The target is LptC from Putridiphycobacter roseus, the periplasmic protein of the lipopolysaccharide export ABC transporter. Its site is an exposed strand edge, which an 80-residue minibinder meets with a strand of its own.

Target sequence: MFFSCENDLANVKVVTATEDTPDQIFTDFHMLYSDSGNVKIEILGDKVEDYSKFGRVTKFKSGIIVNYYSDSATLVSRLTAEYAELKPLENIIIAKNNVIITNFEKQQTLKTEELYYDKRVKKIRTDKPFYIESPNTKANGIGLTADETFSNYTMSNFSLIYTDTTDNEFSTIK

Starting binder: GRRILNLVFVFQSDDRIDYVEVEVELGDEPYTKTYKKKVNGKEYEVTIELEVKKEYYILSINVLSLETGKSIYMRGTIEK

Backbone model:
């Protein structure tokens, strides 16, 4: 299974034979990435398919949960989606269908239908319609880039709807 | 005839890998295979041959870099 992050330890792949059928099917998949004994990233999937031929791909066809933790073991953010693909050779993770990412420190949630994580630049992005909700702000738009925990973001194209606020994320958009 | 399942694990890292452990459970008896190898941004391959006698196997993988203190633990059930 392939996963990579900022202070990466190895991408781990399970490789079996040939062709367009999956090489392996995992159920009850659970992965932990740790740094100095501290879990940083946790990935869960009910059913995961691994493909080895012509560009390695791991598919989460029955949903994915990704948890990010601080150095003090506090849950920083959570991503859920109904489908995901991990493409380690391209350094890309794609989440699709009912994609939700919540940053718990800022209490802000992004909802969209497709989200790309580019490991090399440590950014998430979407070119699809999105919805953002935080305590003082609601926003809709198409196209967004954010850091990997969805703590800060920049909108590419925007129609912005406020619900009245001193929310600095939106009030600083000039 | 007999069916053989070859599980091939490929580990890729930008960091040095000091320890790799792969454990495969066959029924009630854990089967543990341990490799320890230094890798500098290279692949490391492990092949485990299993005679297919069960409908599923439980896989656990630990990868550790002692130099950096980073590790990956992975667990899942594999169906034949």
């Amino acid at each position: 299974m392939f996963f990579s992050c900022e202070n990466d330890l190895a991408n781990v792949k399970v490789v079996t034979a040939t062709e367009d059928t999956p090489d392996q099917i995992f159920t009850d998949f659970h992965m932990l990435y740790s740094d100095s004994g501290n879990v940083k990233i946790e990935i869960l999937g009910d059913k995961v398919e691994d493909y080895s031929k012509f560009g390695r791909v791991t598919k989460f066809k029955s949903g994915i949960i990704v948890n990010y933790y601080s150095d003090s073991a506090t849950l920083v953010s959570r991503l859920t989606a109904e489908y995901a693909e991990l493409k380690p050779l391209e350094n890309i993770i794609i989440a699709k269908n009912n994609v939700i990412i919540t940053n718990f420190e800022k209490q802000q949630t992004l909802k969209t239908e497709e989200l790309y994580y580019d490991k090399r630049v440590k950014k998430i992005r979407t070119d699809k319609p999105f919805y953002i909700e935080s305590p003082n702000t609601k926003a809709n738009g198409i196209g967004l880039t954010a850091d990997e925990t969805f703590s800060n973001y920049t909108m590419s194209n925007f129609s912005l709807i406020y619900t009245d606020t001193t929310d600095n994320e939106f009030s600083t958009i000039k | 005839g007999r069916r053989i399942l070859n599980l091939v694990f490929v580990f890729q890292s930008d960091d040095r890998i000091d320890y790799v452990e792969v454990e495969v459970e066959l029924g009630d008896e854990p089967y543990t295979k341990t490799y320890k190898k230094k890798v500098n941004g290279k692949e490391y391959e492990v092949t485990i041959e299993l005679e297919v006698k069960k409908e599923y196997y439980i896989l656990s993988i630990n990868v550790l870099s002692l130099e950096t203190g980073k590790s990956i633990y992975m667990r899942g059930t594999i169906e034949k």

All structures and binding effects here are computational predictions, with no experimental measurements behind them.

At the start, the binder's sixth strand forms backbone hydrogen bonds along the target from Thr27 to Ser36, while its first strand lies against target residues Asn11 to Val15. Each design edits the parent sequence, meaning the best binder so far.

The first design combines T34I, K42R and E55D, at positions with no steady target contact. It is predicted to bind better and becomes the parent sequence. The new residues make no steady contact either, but the pose shifts, and binder Phe9 and Phe11 leave target Val14 and Val12. The contacts do not explain the gain.

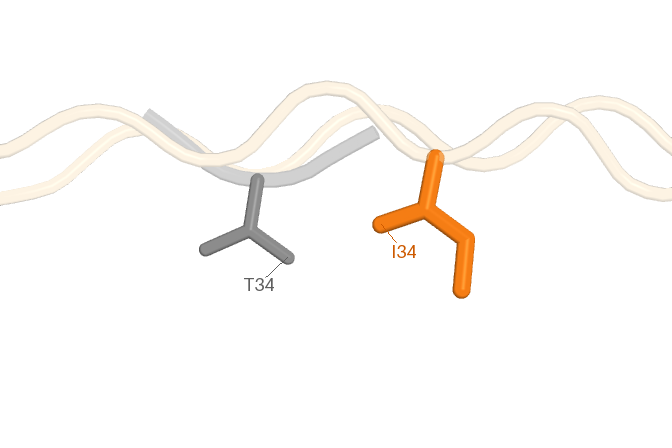
T34I, with the old binder overlaid and no target residue nearby; close-ups show old side chains gray, new ones orange and target residues blue. Each close-up shows one of several predicted models, with close polar atoms joined by dashes; a bond that most other predictions lack is treated as absent in the text.

Next come F11R, D14H and G76L. Of the old residues, only Gly76 reaches the target, grazing Phe26 through Phe29. The combination is predicted to be very harmful, and no reliable pose emerges. Leucine might crowd the strand pairing, or arginine might disturb the binder's fold, but the effects cannot be separated.

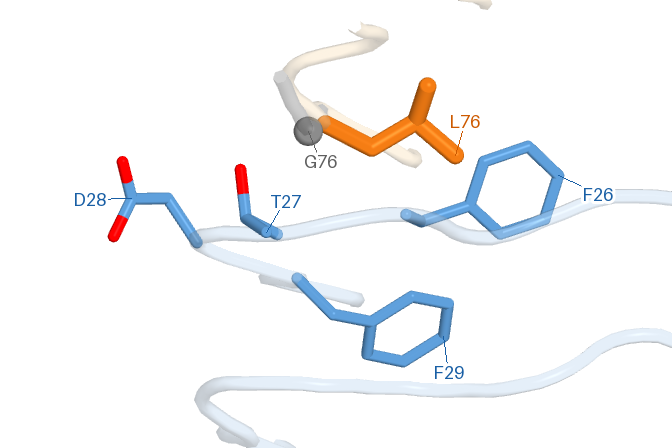
G76L beside target Phe26, Thr27, Asp28 and Phe29.

S71T alters a serine whose backbone bonds to target Ser34. The edit is predicted to weaken binding. The bond survives in a shifted pose, so the branched side chain may fit less comfortably here.

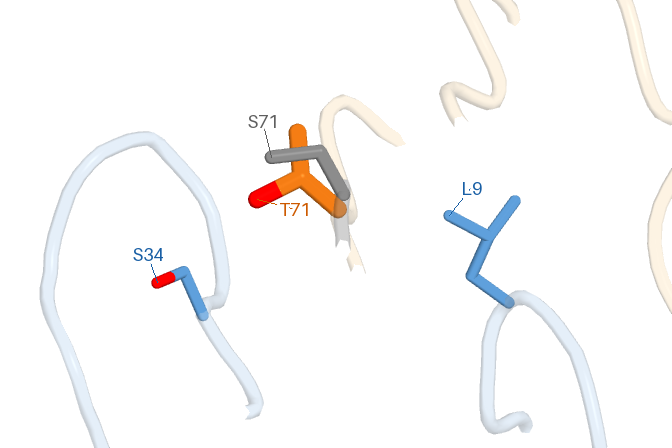
S71T near target Leu9 and Ser34, with the old binder overlaid.

G69F replaces the glycine paired with target Ser36. This design is predicted to bind worse. Again the backbone bond persists while the pose moves; perhaps a large ring is awkward at this end of the strand.

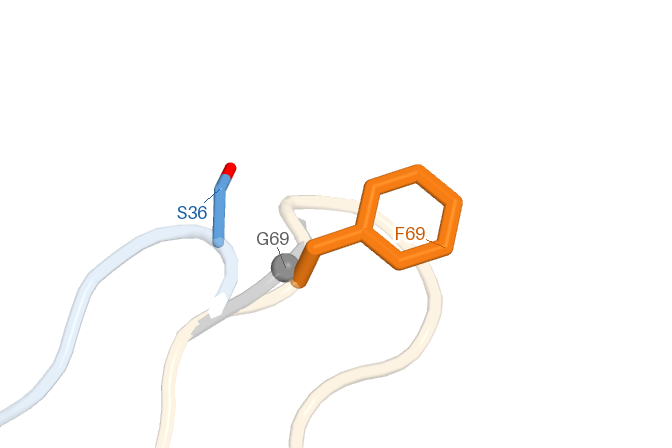
G69F beside target Ser36.

Q12D, S65N and I72Q arrive together. Gln12 brushes target Phe3, Ser65 has no steady partner, and Ile72 rests on target Phe2 and Met31. The set is predicted to be harmless, but is not kept. In a shifted pose, Gln72 meets target Tyr33, and binder Asp12 and Glu45 form salt bridges with target Lys119 and Arg56. These may offset the lost hydrophobic contact.

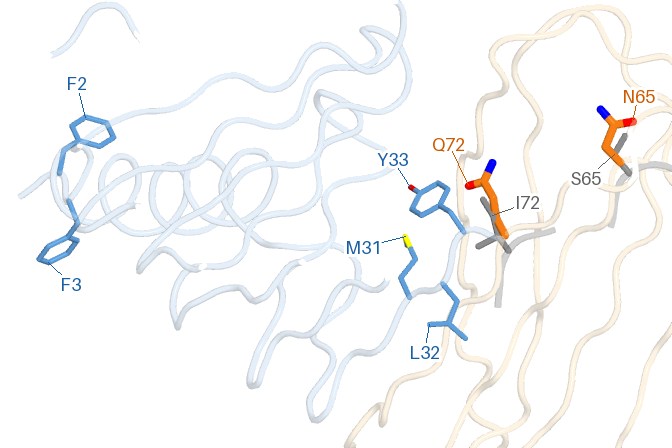
I72Q and S65N, with target Phe2, Phe3, Met31 and Tyr33.

K70M, S71G and Y73R change residues that respectively lean on target Tyr33, pair with Ser34, and both pair with and cover Leu32. Predicted binding is about the same, and the parent sequence stays. The pose shifts and Met70 only skims the target, but Gly71 and Arg73 keep their backbone bonds, which need no particular side chain. Arg73 also still covers target Leu32.

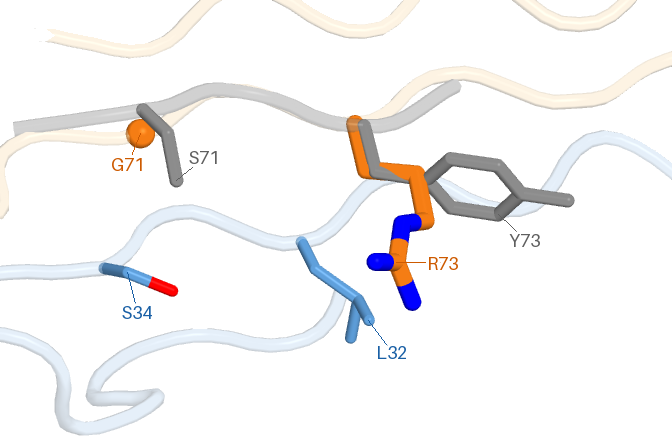
Y73R and S71G opposite target Leu32 and Ser34.

D14N removes a charge from a binder loop with no steady target contact. It is predicted to be harmless and is set aside. Asparagine finds no partner either, which probably explains the indifference.

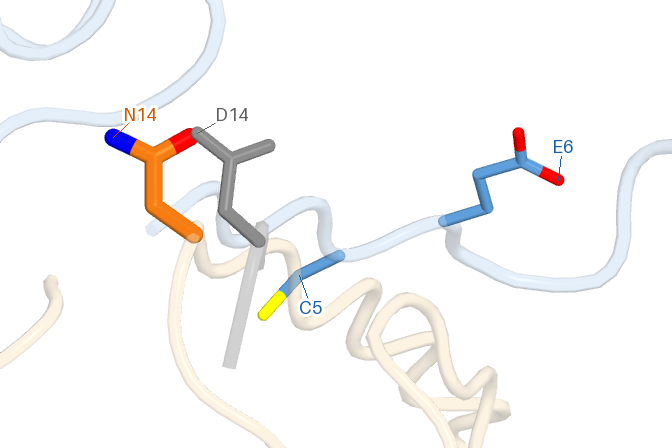
D14N near target Cys5 and Glu6.

K70L replaces the lysine lying against target Tyr33. It is predicted to weaken binding sharply, leaving no dependable pose. Lost charge is unlikely to be the whole reason, since methionine was tolerated alongside other edits. A long, flexible chain may suit this spot better than a shorter, branched one.

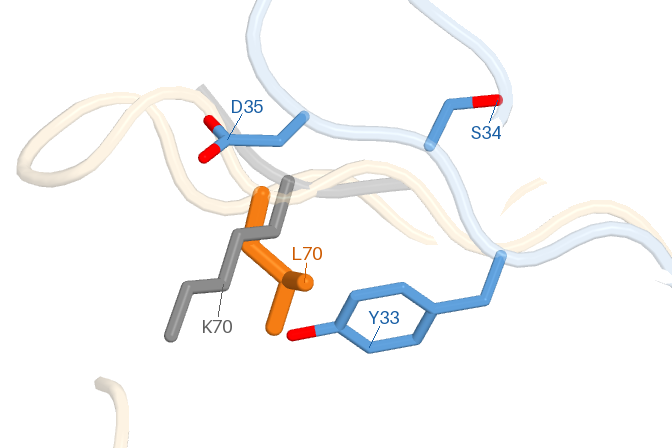
K70L near target Tyr33, Ser34 and Asp35.

L7K puts a positive charge on the first strand, where leucine has no steady target contact. The design is predicted to bind far better and becomes the parent sequence. Lys7 lies against target Asp50 and forms a salt bridge with it. The pose shifts, bringing binder Leu5 to target Gln24, Val10 to Pro88 and Gln12 to Asn91. A polar side chain facing an acidic residue plausibly helps the strand settle here.

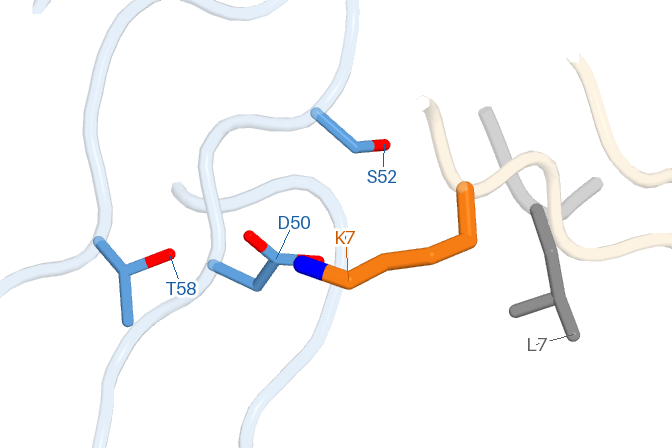
L7K with target Asp50, Ser52 and Thr58, with the old binder overlaid.

V8Q changes a valine that grazes target Ser52 and Gly55. Predicted binding holds level, so the edit is dropped. Gln8 hydrogen-bonds to target Arg56, but an exposed bond may gain little over bonding with water.

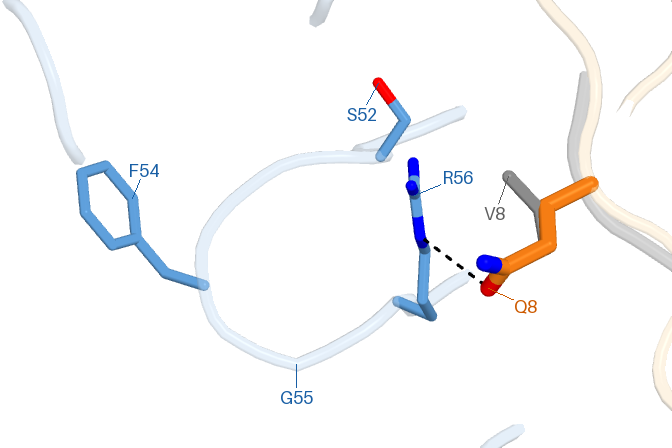
V8Q near target Ser52, Gly55 and Arg56.

The next design carries N6V, I72Q and I78P. Asn6 has no steady partner, Ile72 now rests on target Tyr33, and Ile78 on target Gln24 and Phe26. It is predicted to bind much worse. The pose moves: Gln72 turns toward the target's N-terminus, Pro78 keeps only Phe26, and binder Lys7 trades target Asp50 for Glu6. Proline, a poor strand former, is a reasonable suspect, though its effect is not isolated.

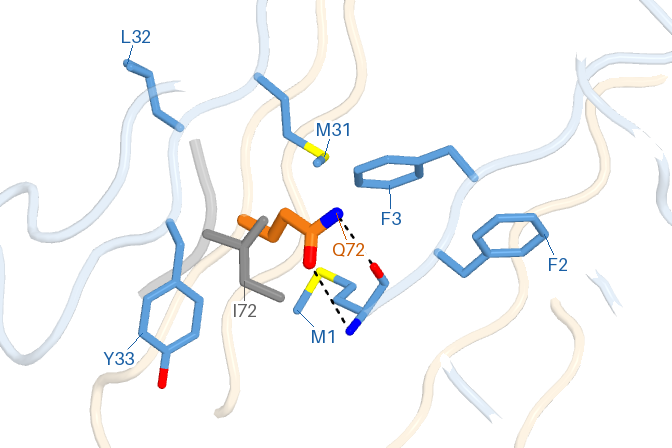
I72Q among target Met1, Phe3, Met31 and Tyr33.

K70R alters a lysine that now forms a salt bridge with target Asp35. The swap is predicted to be harmless and is not adopted. Arginine rests against Asp35 without the bridge, consistent with a long, flexible chain being enough.

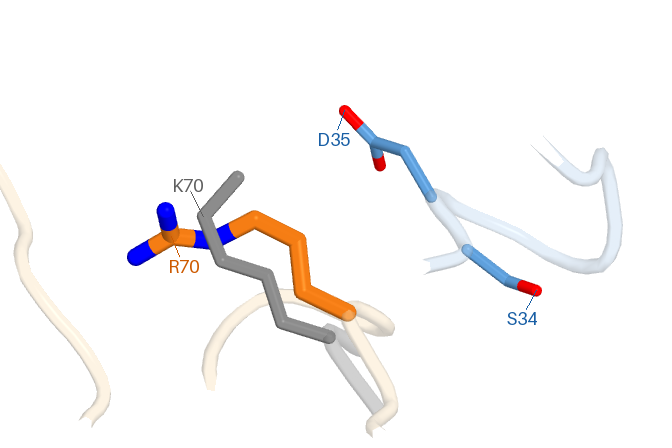
K70R beside target Ser34 and Asp35.

I72Y enlarges the residue on target Tyr33. Predicted binding is essentially unchanged, and isoleucine stays. Tyrosine keeps that contact and hydrogen-bonds to target Lys119, suggesting spare room that there is little reward for filling.

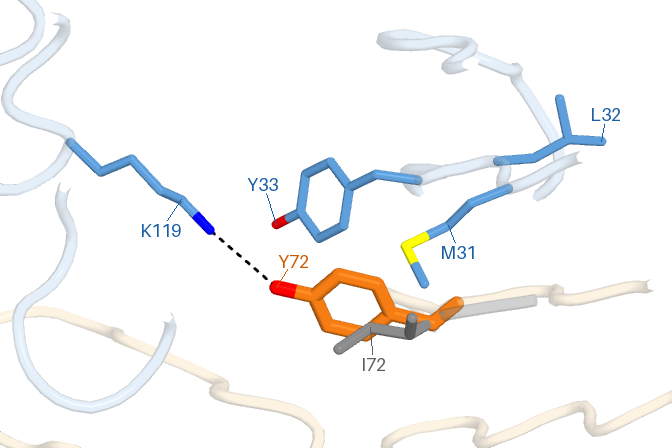
I72Y with target Met31, Tyr33 and Lys119.

G69T revisits the glycine paired with target Ser36. It is predicted to be harmless, and the parent sequence stands. The backbone bond remains, so a modest side chain seems to fit. Binder Lys7 loses its salt bridge, while binder Leu5 and Asn6 find target Asp50 and Ser52, possibly compensating.

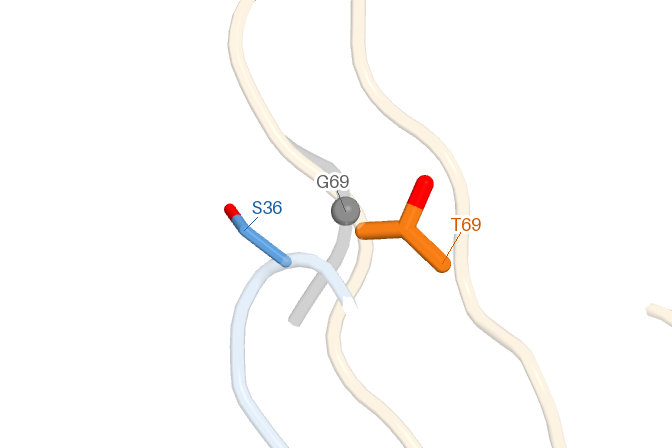
G69T beside target Ser36.

K7Q, I72T and I78F replace the partners of target Asp50, of Tyr33, and of Gln24 and Phe26, respectively. The design is predicted to bind about as well and is not retained. Gln7 hydrogen-bonds to target Asp50 and Ser52, while Thr72 and Phe78 keep the old contacts. A neutral hydrogen-bond donor can apparently stand in for lysine in this combination.

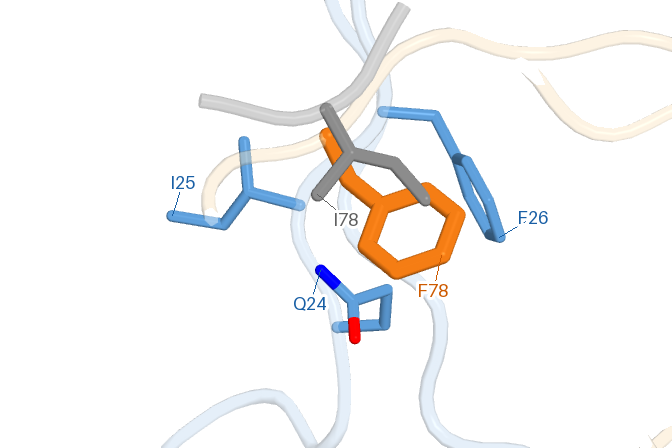
I78F beside target Gln24, Ile25 and Phe26.

N6D, V8A and Y73Q follow. Asn6 lacks a steady partner, Val8 brushes target Ser52 and Gly55, and Tyr73 covers target Leu32. Together they are predicted to be harmless, and none is kept. Ala8 meets target Arg56, and Gln73 preserves both the backbone pairing and the contact with Leu32, so the aromatic ring seems dispensable.

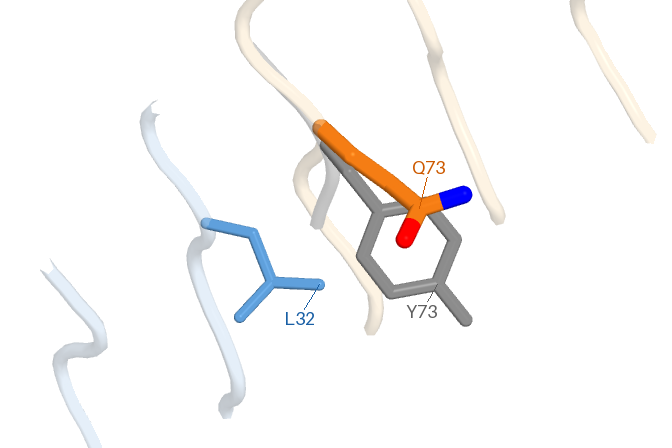
Y73Q opposite target Leu32.

In the design with K7H, I17N and G76T, the outgoing Lys7 bridges to target Asp50, Ile17 grazes Leu89, and Gly76 grazes Phe26 through Phe29. Predicted binding is similar, leaving the parent sequence in place. His7 and Asn17 touch the target only lightly, but Thr76 nestles against target Phe26 and Phe29 and bonds to the Thr27 backbone. This may balance the lost salt bridge.

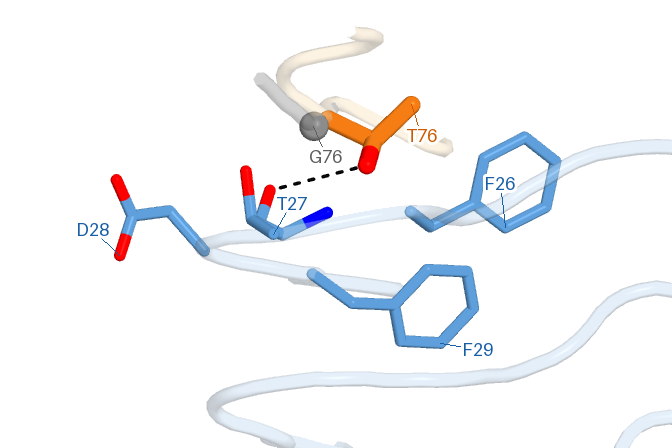
G76T with target Phe26, Thr27 and Phe29.

I17T shortens the side chain that skims target Leu89. It is predicted to be harmless and is not carried forward. Thr17 has no steady contact, and the pose shifts: binder Lys7 leaves its salt bridge for the backbone of target Asp23, and binder Phe9 reaches target Gln24 and Phe26. The first strand appears to have several comparable placements.

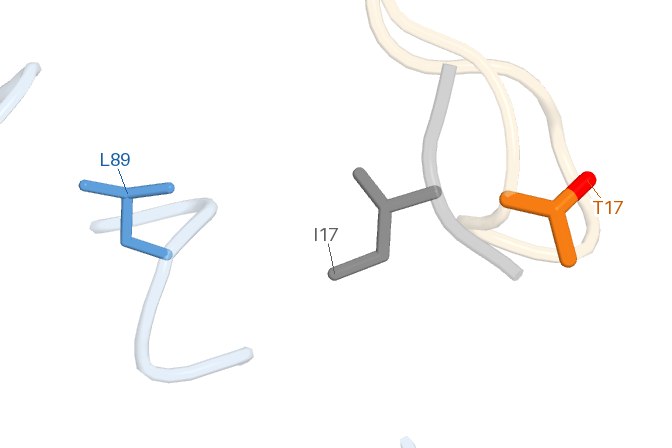
I17T near target Leu89.

The best design overall carries T34I, K42R, E55D and L7K. It is predicted to bind far better than the starting binder, with a confidently modelled interface.

Final binder: GRRILNKVFVFQSDDRIDYVEVEVELGDEPYTKIYKKKVNGREYEVTIELEVKKDYYILSINVLSLETGKSIYMRGTIEK

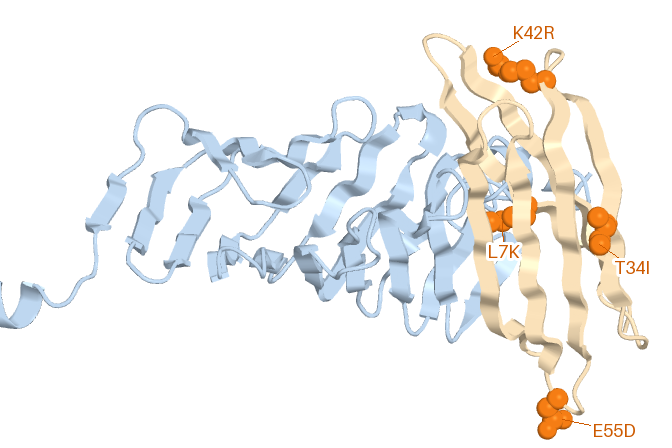
The final complex, with the target pale blue, the binder pale orange and side chains that differ from the start as orange spheres.

The predictions favor a binder that pairs its backbone with the target's strand edge: binder positions 69, 71, 73, 75 and 77 bond to target Ser36, Ser34, Leu32, His30 and Thr27. Binder Met74 and Ile78 supply hydrophobic cover around target Phe26, and position 72 accepts varied side chains against target Tyr33. The models prefer a small residue at 69, serine over threonine at 71, and a long, flexible lysine or arginine at 70, near target Asp35.

On the first strand, lysine at 7, facing target Asp50, gives the largest predicted gain from a single edit, although comparable designs lack its salt bridge. Binder Val10 and Gln12 extend the interface to target Pro88 and Asn91. The predictions argue against phenylalanine at 69 and leucine at 70. Leucine at 76 and proline at 78 also warrant caution, though each was tested only alongside other edits.